Mutating a minibinder against a DUF4176 protein

Our target is a DUF4176 domain-containing protein from Bacillota: MSQDIHNTDSLLPVGSVVILKGLDQTIMIYGRMQRQLGKSILWDYVGCPYPQGFLSEDYNIFFNHNQVYQTLFKGYETETELELREKLVEKFKQ

We start from this minibinder: GFKKRVRKIFKLAKKAKKQEDDAEQASILGMLRVLLKFLIDSDDDDDKKKKAKLRRFLRVYKKDKNTSKAIKRLIKITEKVFGFNN

Computed backbone of the complex, before any changes:
């Protein structure tokens, strides 16, 4: 978990569309607090190209909150999303 | 040609990413990998436009103080391969 994600307010919801530093391609967040297979690094996010959606693993980007240059759209937020967000942050504190 | 040069850098970036333990540095390499994949697969952009996208990405991370020496070295190799000598 990166230094930028120490509380639930900082972690973007799934469905958020962002611009990453230096990358023209817009990215939709579809996973949070993910590890790549065979790797120990815990990533704040995994995203796919927007508007294309999931194309293949070759187009997936694992990234942390500090790579986000701009949030174009904040994903859908509900009580169940917030509850999940809080559980994710708590689970990966350690 | 252009695609051959992109594939060369893609291979170097993929190898570097597999050996990278730092999350921030691995993220930079991941973004470069995806950019290069789009440059290979894109039908919509000519080579001039594709080079501009790549050059912009490289400039951002070349100037970033958090970018590792290893990644800055890869950036220099990429600049030489594509003729971005600025």
């Amino acid at each position: 978990m990166s230094q930028d994600i120490h509380n639930t307010d900082s972690l973007l919801p799934v469905g958020s569309v962002v611009i990453l530093k230096g990358l023209d391609q817009t990215i939709m967040i579809y996973g949070r607090m993910q590890r790549q297979l065979g790797k120990s690094i815990l990533w704040d996010y995994v995203g796919c190209p927007y508007p294309q959606g999931f194309l293949s693993e070759d187009y997936n980007i694992f990234f942390n909150h500090n790579q986000v240059y701009q949030t174009l759209f904040k994903g859908y937020e509900t009580e169940t999303e917030l509850e999940l967000r809080e559980k994710l942050v708590e689970k990966f504190k350690q | 040609g252009f695609k051959k040069r992109v594939r060369k850098i893609f291979k170097l970036a993929k190898k570097a990413k597999k050996q990278e333990d730092d999350a921030e540095q691995a993220s930079i390499l991941g973004m470069l990998r995806v950019l290069l994949k789009f440059l290979i697969d894109s039908d919509d952009d000519d080579d001039k436009k594709k080079k501009a996208k790549l050059r912009r990405f490289l400039r951002v991370y070349k100037k970033d103080k958090n970018t590792s020496k290893a990644i800055k070295r890869l950036i220099k190799i990429t600049e030489k391969v594509f003729g971005f000598n600025n």

Every structure and binding effect here is a computed estimate, plausible but never measured.

Our first candidate is A26Q, on the binder's second helix, where alanine rests against target W43. Compared with the starting design, it produces tighter predicted binding and becomes the baseline, the design we build on. Glutamine still meets W43, and binder A23 now reaches target I41, so this patch may fit more snugly.

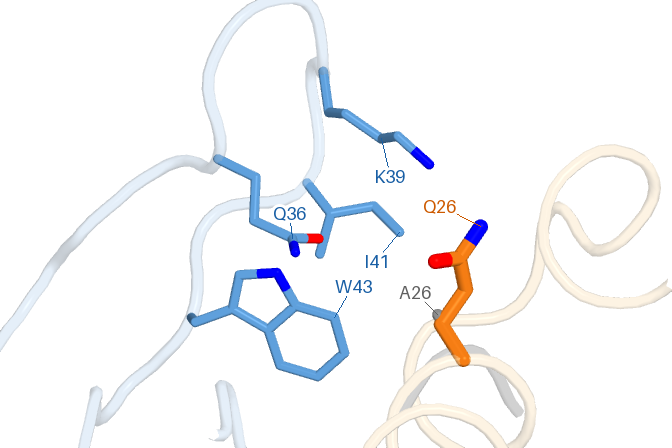
A26Q, with the old side chain gray, the new one orange, and target Q36, K39, I41 and W43 blue. Each close-up shows one of several predicted models, with close polar atoms joined by dashes; the discussion ignores those that don't recur across predictions.

Next comes Y61Q, on the third helix. The tyrosine leans on target K21 and hydrogen-bonds to its backbone and to target Q67. The variant's predicted grip loosens, so we keep tyrosine. Glutamine retains only the backbone bond, suggesting that the ring's bulk and reach are useful.

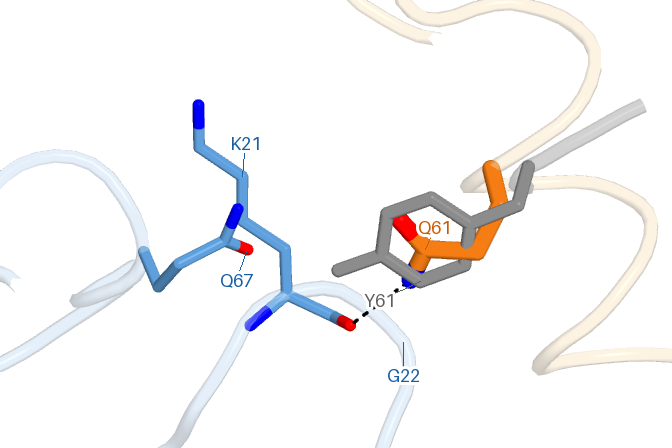
Y61Q beside target K21, G22 and Q67.

L35F/Y61T replaces that same tyrosine and a second-helix leucine that grazes target L23. Introducing the pair lowers predicted affinity, and the baseline stands. Phenylalanine finds target Q25, threonine has no lasting partner, and the binder shifts, separating its M31 from target L20. Either mutation could be responsible.

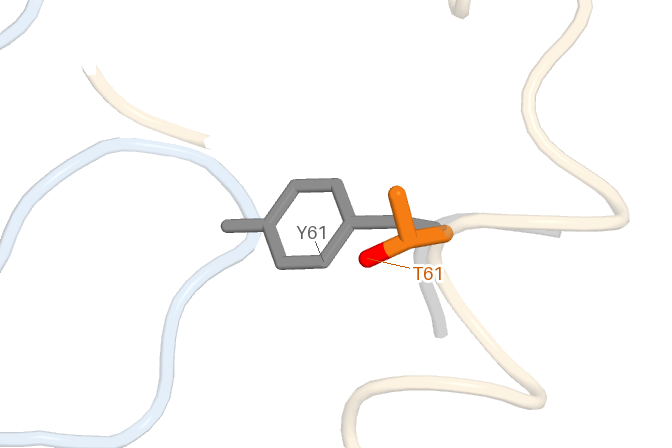
Y61T, with the old binder laid onto the new pose.

Now consider E24A/F38M, on the second helix. The glutamate brushes target N66 and Q67, while the phenylalanine lies against target Q25, P49, Q52, L55 and Y59. The change helps predicted binding, and both mutations carry forward. Alanine makes no steady contact, and methionine keeps Q25, P49 and Y59. The binder's first helix also engages, which may explain the gain: its F10 touches target D58, and its K14 forms a salt bridge there.

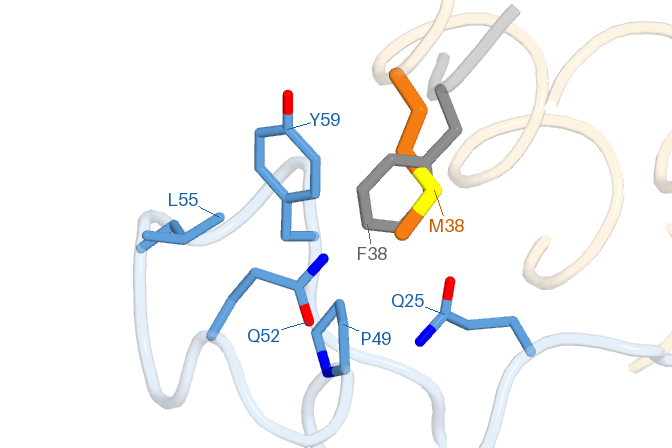
F38M among target Q25, P49, Q52, L55 and Y59.

A24E turns that unengaged alanine back into glutamate. This seems to hurt binding in the prediction, so alanine stays. Glutamate again skims target N66 and Q67, and the first helix's new contacts vanish. Alanine therefore earns credit of its own, perhaps by letting the binder settle closer.

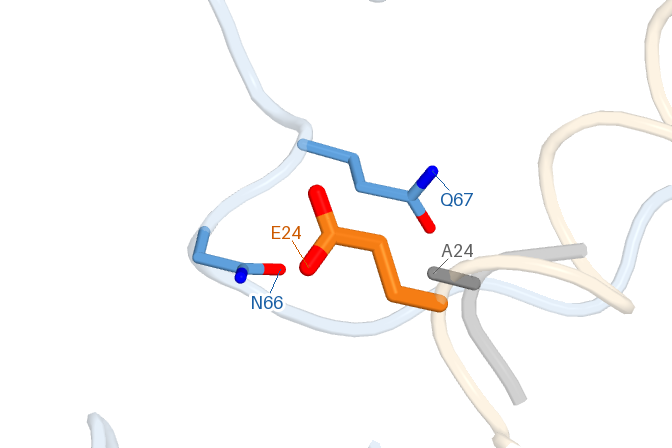
A24E near target N66 and Q67.

Q26A trims the binder glutamine lying against target W43. Compared with the baseline, it produces equivalent predicted binding, and we keep glutamine. Alanine still touches W43, though binder A23 loses target I41. Glutamine's earlier advantage apparently depends on the surrounding sequence.

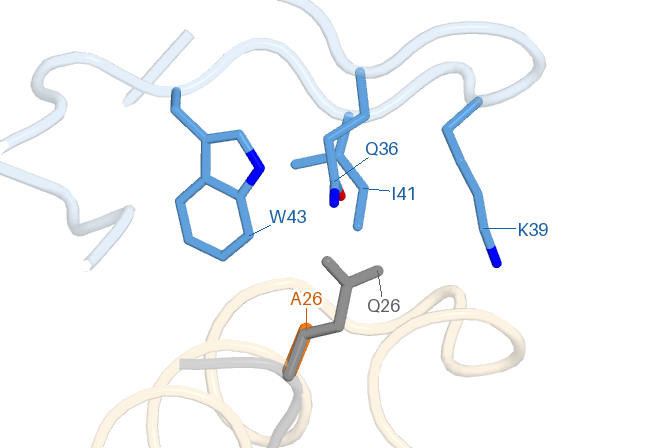
Q26A beside target Q36, K39, I41 and W43.

Q26A/K53M pairs that trim with replacing a third-helix lysine, which contacts target D24 and hydrogen-bonds to target Q25. The predicted grip loosens sharply, and we keep neither mutation. The binder cannot be placed reliably, so contacts offer no explanation.

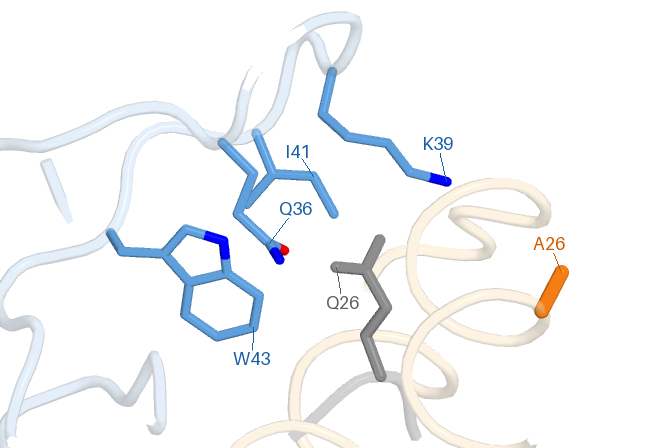
Q26A near target Q36, K39, I41 and W43, with the variant laid onto the earlier pose.

K17E/K53M replaces the same lysine along with a first-helix lysine that hydrogen-bonds to target Q36. Introducing them raises predicted affinity, giving us a new baseline. Methionine lies along target D24 and Q25, glutamate makes a backbone hydrogen bond with target K39, and binder Q26 takes over the bond to Q36. Negative charge may suit the neighborhood of K39, but this comparison cannot divide the credit.

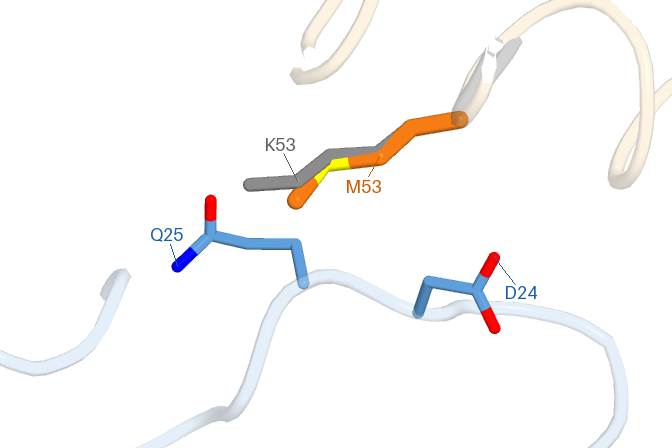
K53M against target D24 and Q25.

V34Q/K37R takes us to the middle of the second helix. The valine nestles against target Y59 and I61, and the lysine lies across target D58 and Y59, forming a salt bridge with D58. The change badly hurts predicted binding and is set aside. No dependable pose emerges. Burying a polar amide in a greasy patch could be costly, though the bulkier arginine may contribute.

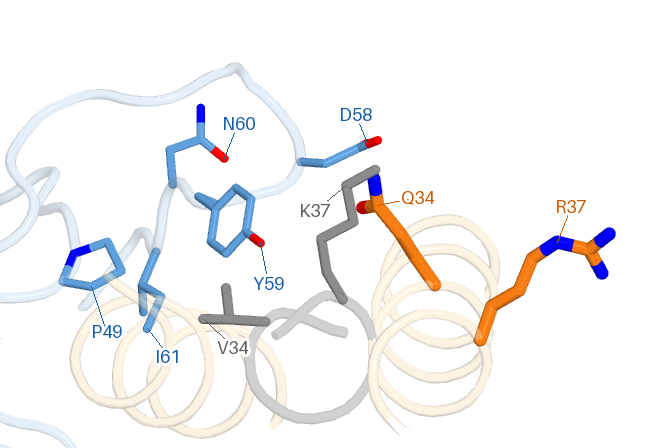
V34Q/K37R near target D58, Y59 and I61, with the variant laid onto the earlier pose.

On the same helix we have S27T/R33Y. The serine touches target W43 and hydrogen-bonds to the target's Q67 and F62 backbone. The arginine bonds to the target backbone at E57, D58 and N60. This pair seems to hurt modelled binding greatly, so the baseline holds. Threonine rests against target F63 and Q67 without those bonds, and tyrosine finds no stable partner. Losing the backbone bonds is a likely cause, though neither mutation is tested alone.

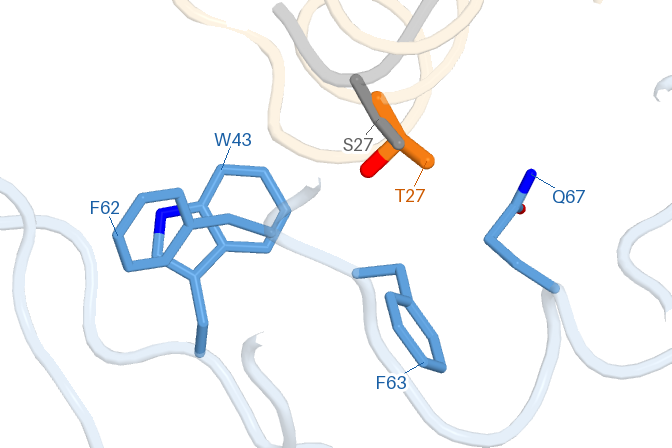
S27T among target W43, F62, F63 and Q67.

Q26K/K37E replaces the glutamine that hydrogen-bonds to target Q36 and K39, and the lysine paired with target D58. Against the baseline, it produces far looser predicted binding and is dropped. The new lysine sits near positive K39, and the new glutamate near negative D58. Repulsion at either site could explain the loss.

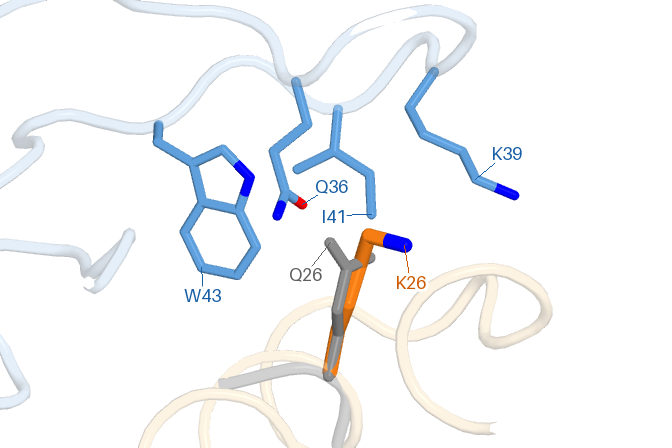
Q26K beside target Q36, K39, I41 and W43.

D22P alters the loop before the second helix, where aspartate just reaches target I41. The predicted grip neither tightens nor loosens, and aspartate stays. Proline makes the same glancing contact, so this side chain probably contributes little.

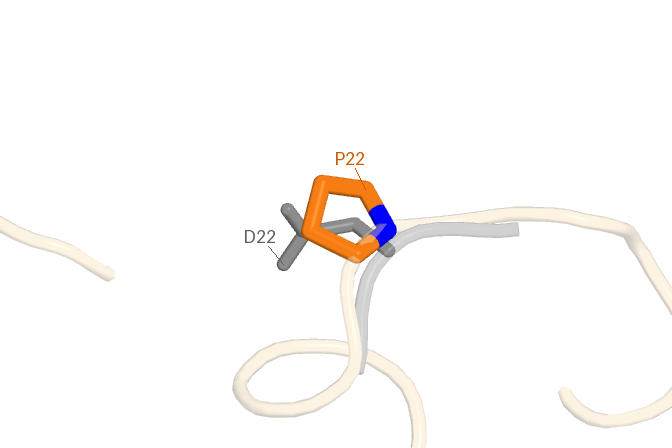
D22P in the binder.

M38L/F57K swaps the methionine resting on target Q25 and Y59, and a third-helix phenylalanine that skims target G22 and L23. Introducing them greatly reduces predicted affinity, so neither is kept. Leucine contacts target P49 and Y59, lysine holds nothing steadily, and the binder shifts, losing first-helix contacts with target D58 and K39. The phenylalanine may support the binder's own fold, or branched leucine may fit poorly.

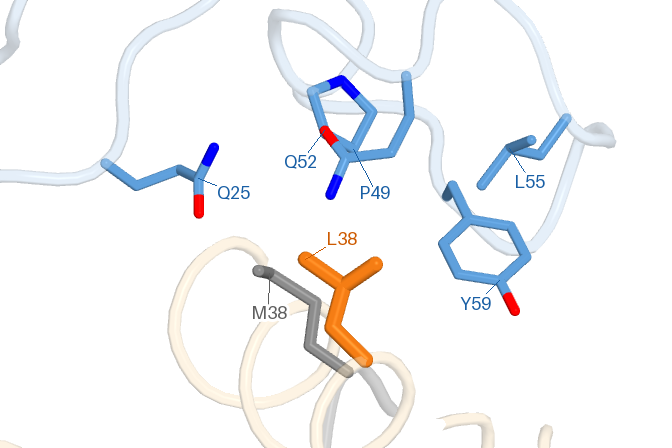
M38L among target Q25, P49, Q52, L55 and Y59.

We return to Q26A, now that the glutamine bonds to target Q36 and K39 besides touching W43. The change is neutral for predicted binding, and the baseline remains. Alanine keeps W43, while binder E17 picks up Q36, perhaps compensating. Notice that this candidate differs from the poorly faring Q26A/K53M only by K17E, which points to a benefit from glutamate in this setting.

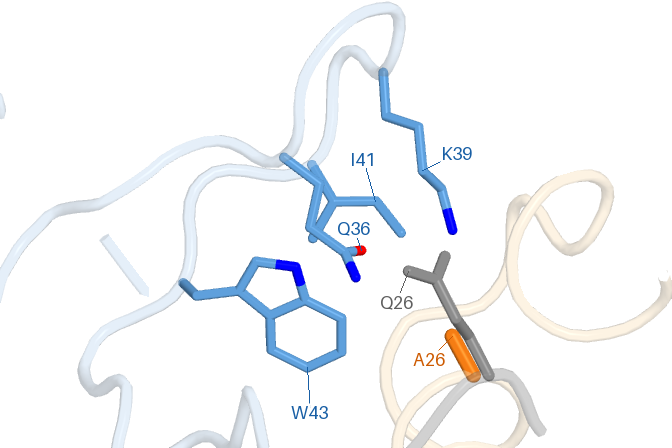
Q26A with target Q36, K39, I41 and W43.

D41E lengthens a second-helix aspartate that hydrogen-bonds to target Y59. It seems not to matter for predicted binding, so we keep aspartate. Glutamate only brushes Y59, suggesting that the bond is dispensable.

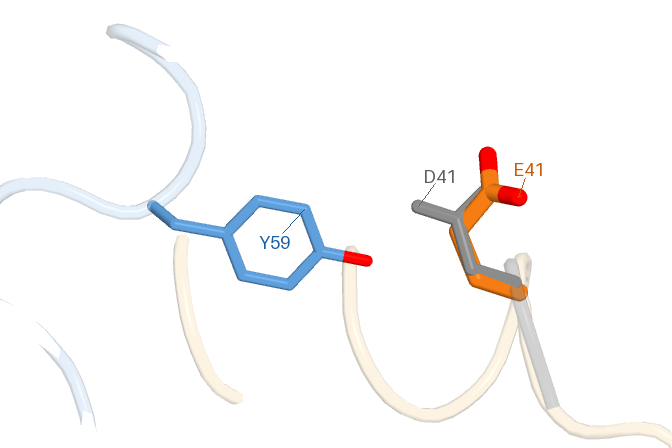
D41E beside target Y59.

E17F/A23G replaces the glutamate that has a backbone bond with target K39, and the second-helix alanine tucked against target I41 and W43. Compared with the baseline, it produces much looser predicted binding and is discarded. Phenylalanine keeps the backbone bond and meets target Q36, but glycine scarcely reaches its neighbors, and binder S27 loses its bond to target F62. Glycine may leave a gap or destabilize the helix, and the lost charge may also matter.

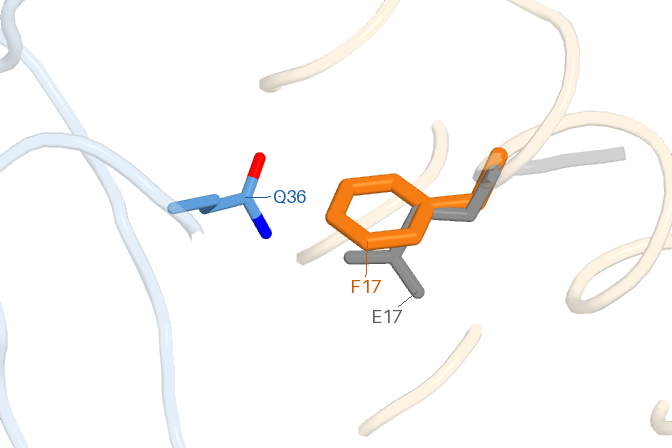
E17F beside target Q36.

R33K/F57M changes the arginine bonded to the target backbone at E57, D58 and N60, and the phenylalanine bordering target G22 and L23. The predicted grip loosens drastically, and the baseline stays. With no trustworthy pose we can only speculate: lysine keeps the charge but lacks arginine's spread of hydrogen-bond donors, and losing the ring may cost something too.

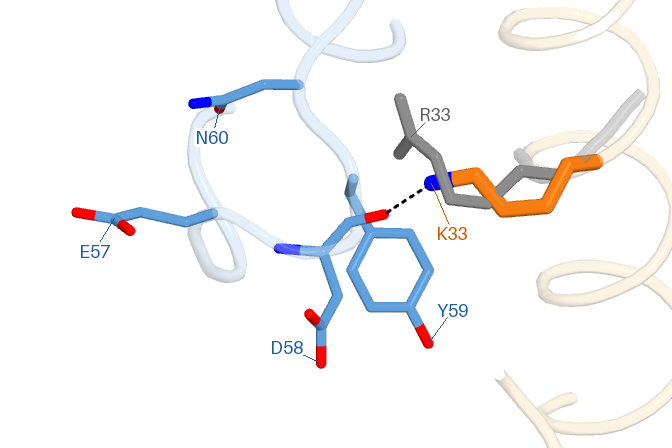
R33K near target E57, D58, Y59 and N60.

Our best design therefore carries K17E/E24A/A26Q/F38M/K53M. Its interface is modelled with confidence, and it is predicted to bind far better than the start: GFKKRVRKIFKLAKKAEKQEDDAAQQSILGMLRVLLKMLIDSDDDDDKKKKAMLRRFLRVYKKDKNTSKAIKRLIKITEKVFGFNN

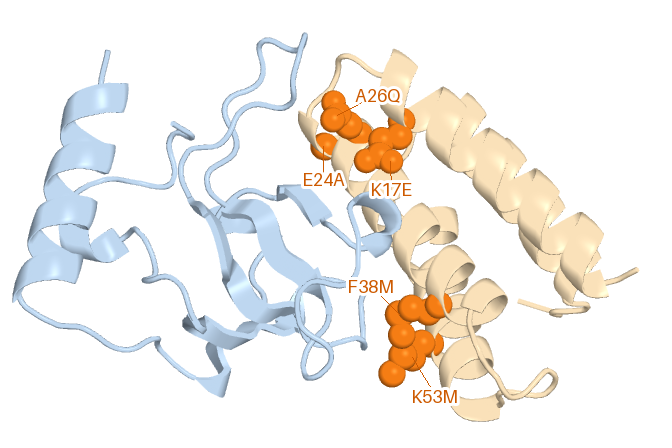
The final complex, with the target pale blue, the binder pale orange and the mutated side chains as orange spheres.

So what does this target want? The predictions favor a second helix with nonpolar side chains at its center: binder A23 against target I41 and W43, binder M31 and V34 around target I61, and binder M38 against target Q25 and Y59. Alongside them, they favor binder S27 and R33 for hydrogen bonds to the target backbone, and positive K14 and K37 for salt bridges to target D58. Much of this rests on modelled contacts and paired mutations, so individual contributions remain uncertain.

At the binder's edges, the predictions favor a small alanine at 24, tyrosine at 61, and glutamate at 17 together with methionine at 53. They tolerate proline at 22, alanine at 26 and glutamate at 41 in the final design. They argue against putting like charges beside target K39 and D58, making the nonpolar center polar, or giving up the bonds from binder S27 and R33 to the target backbone.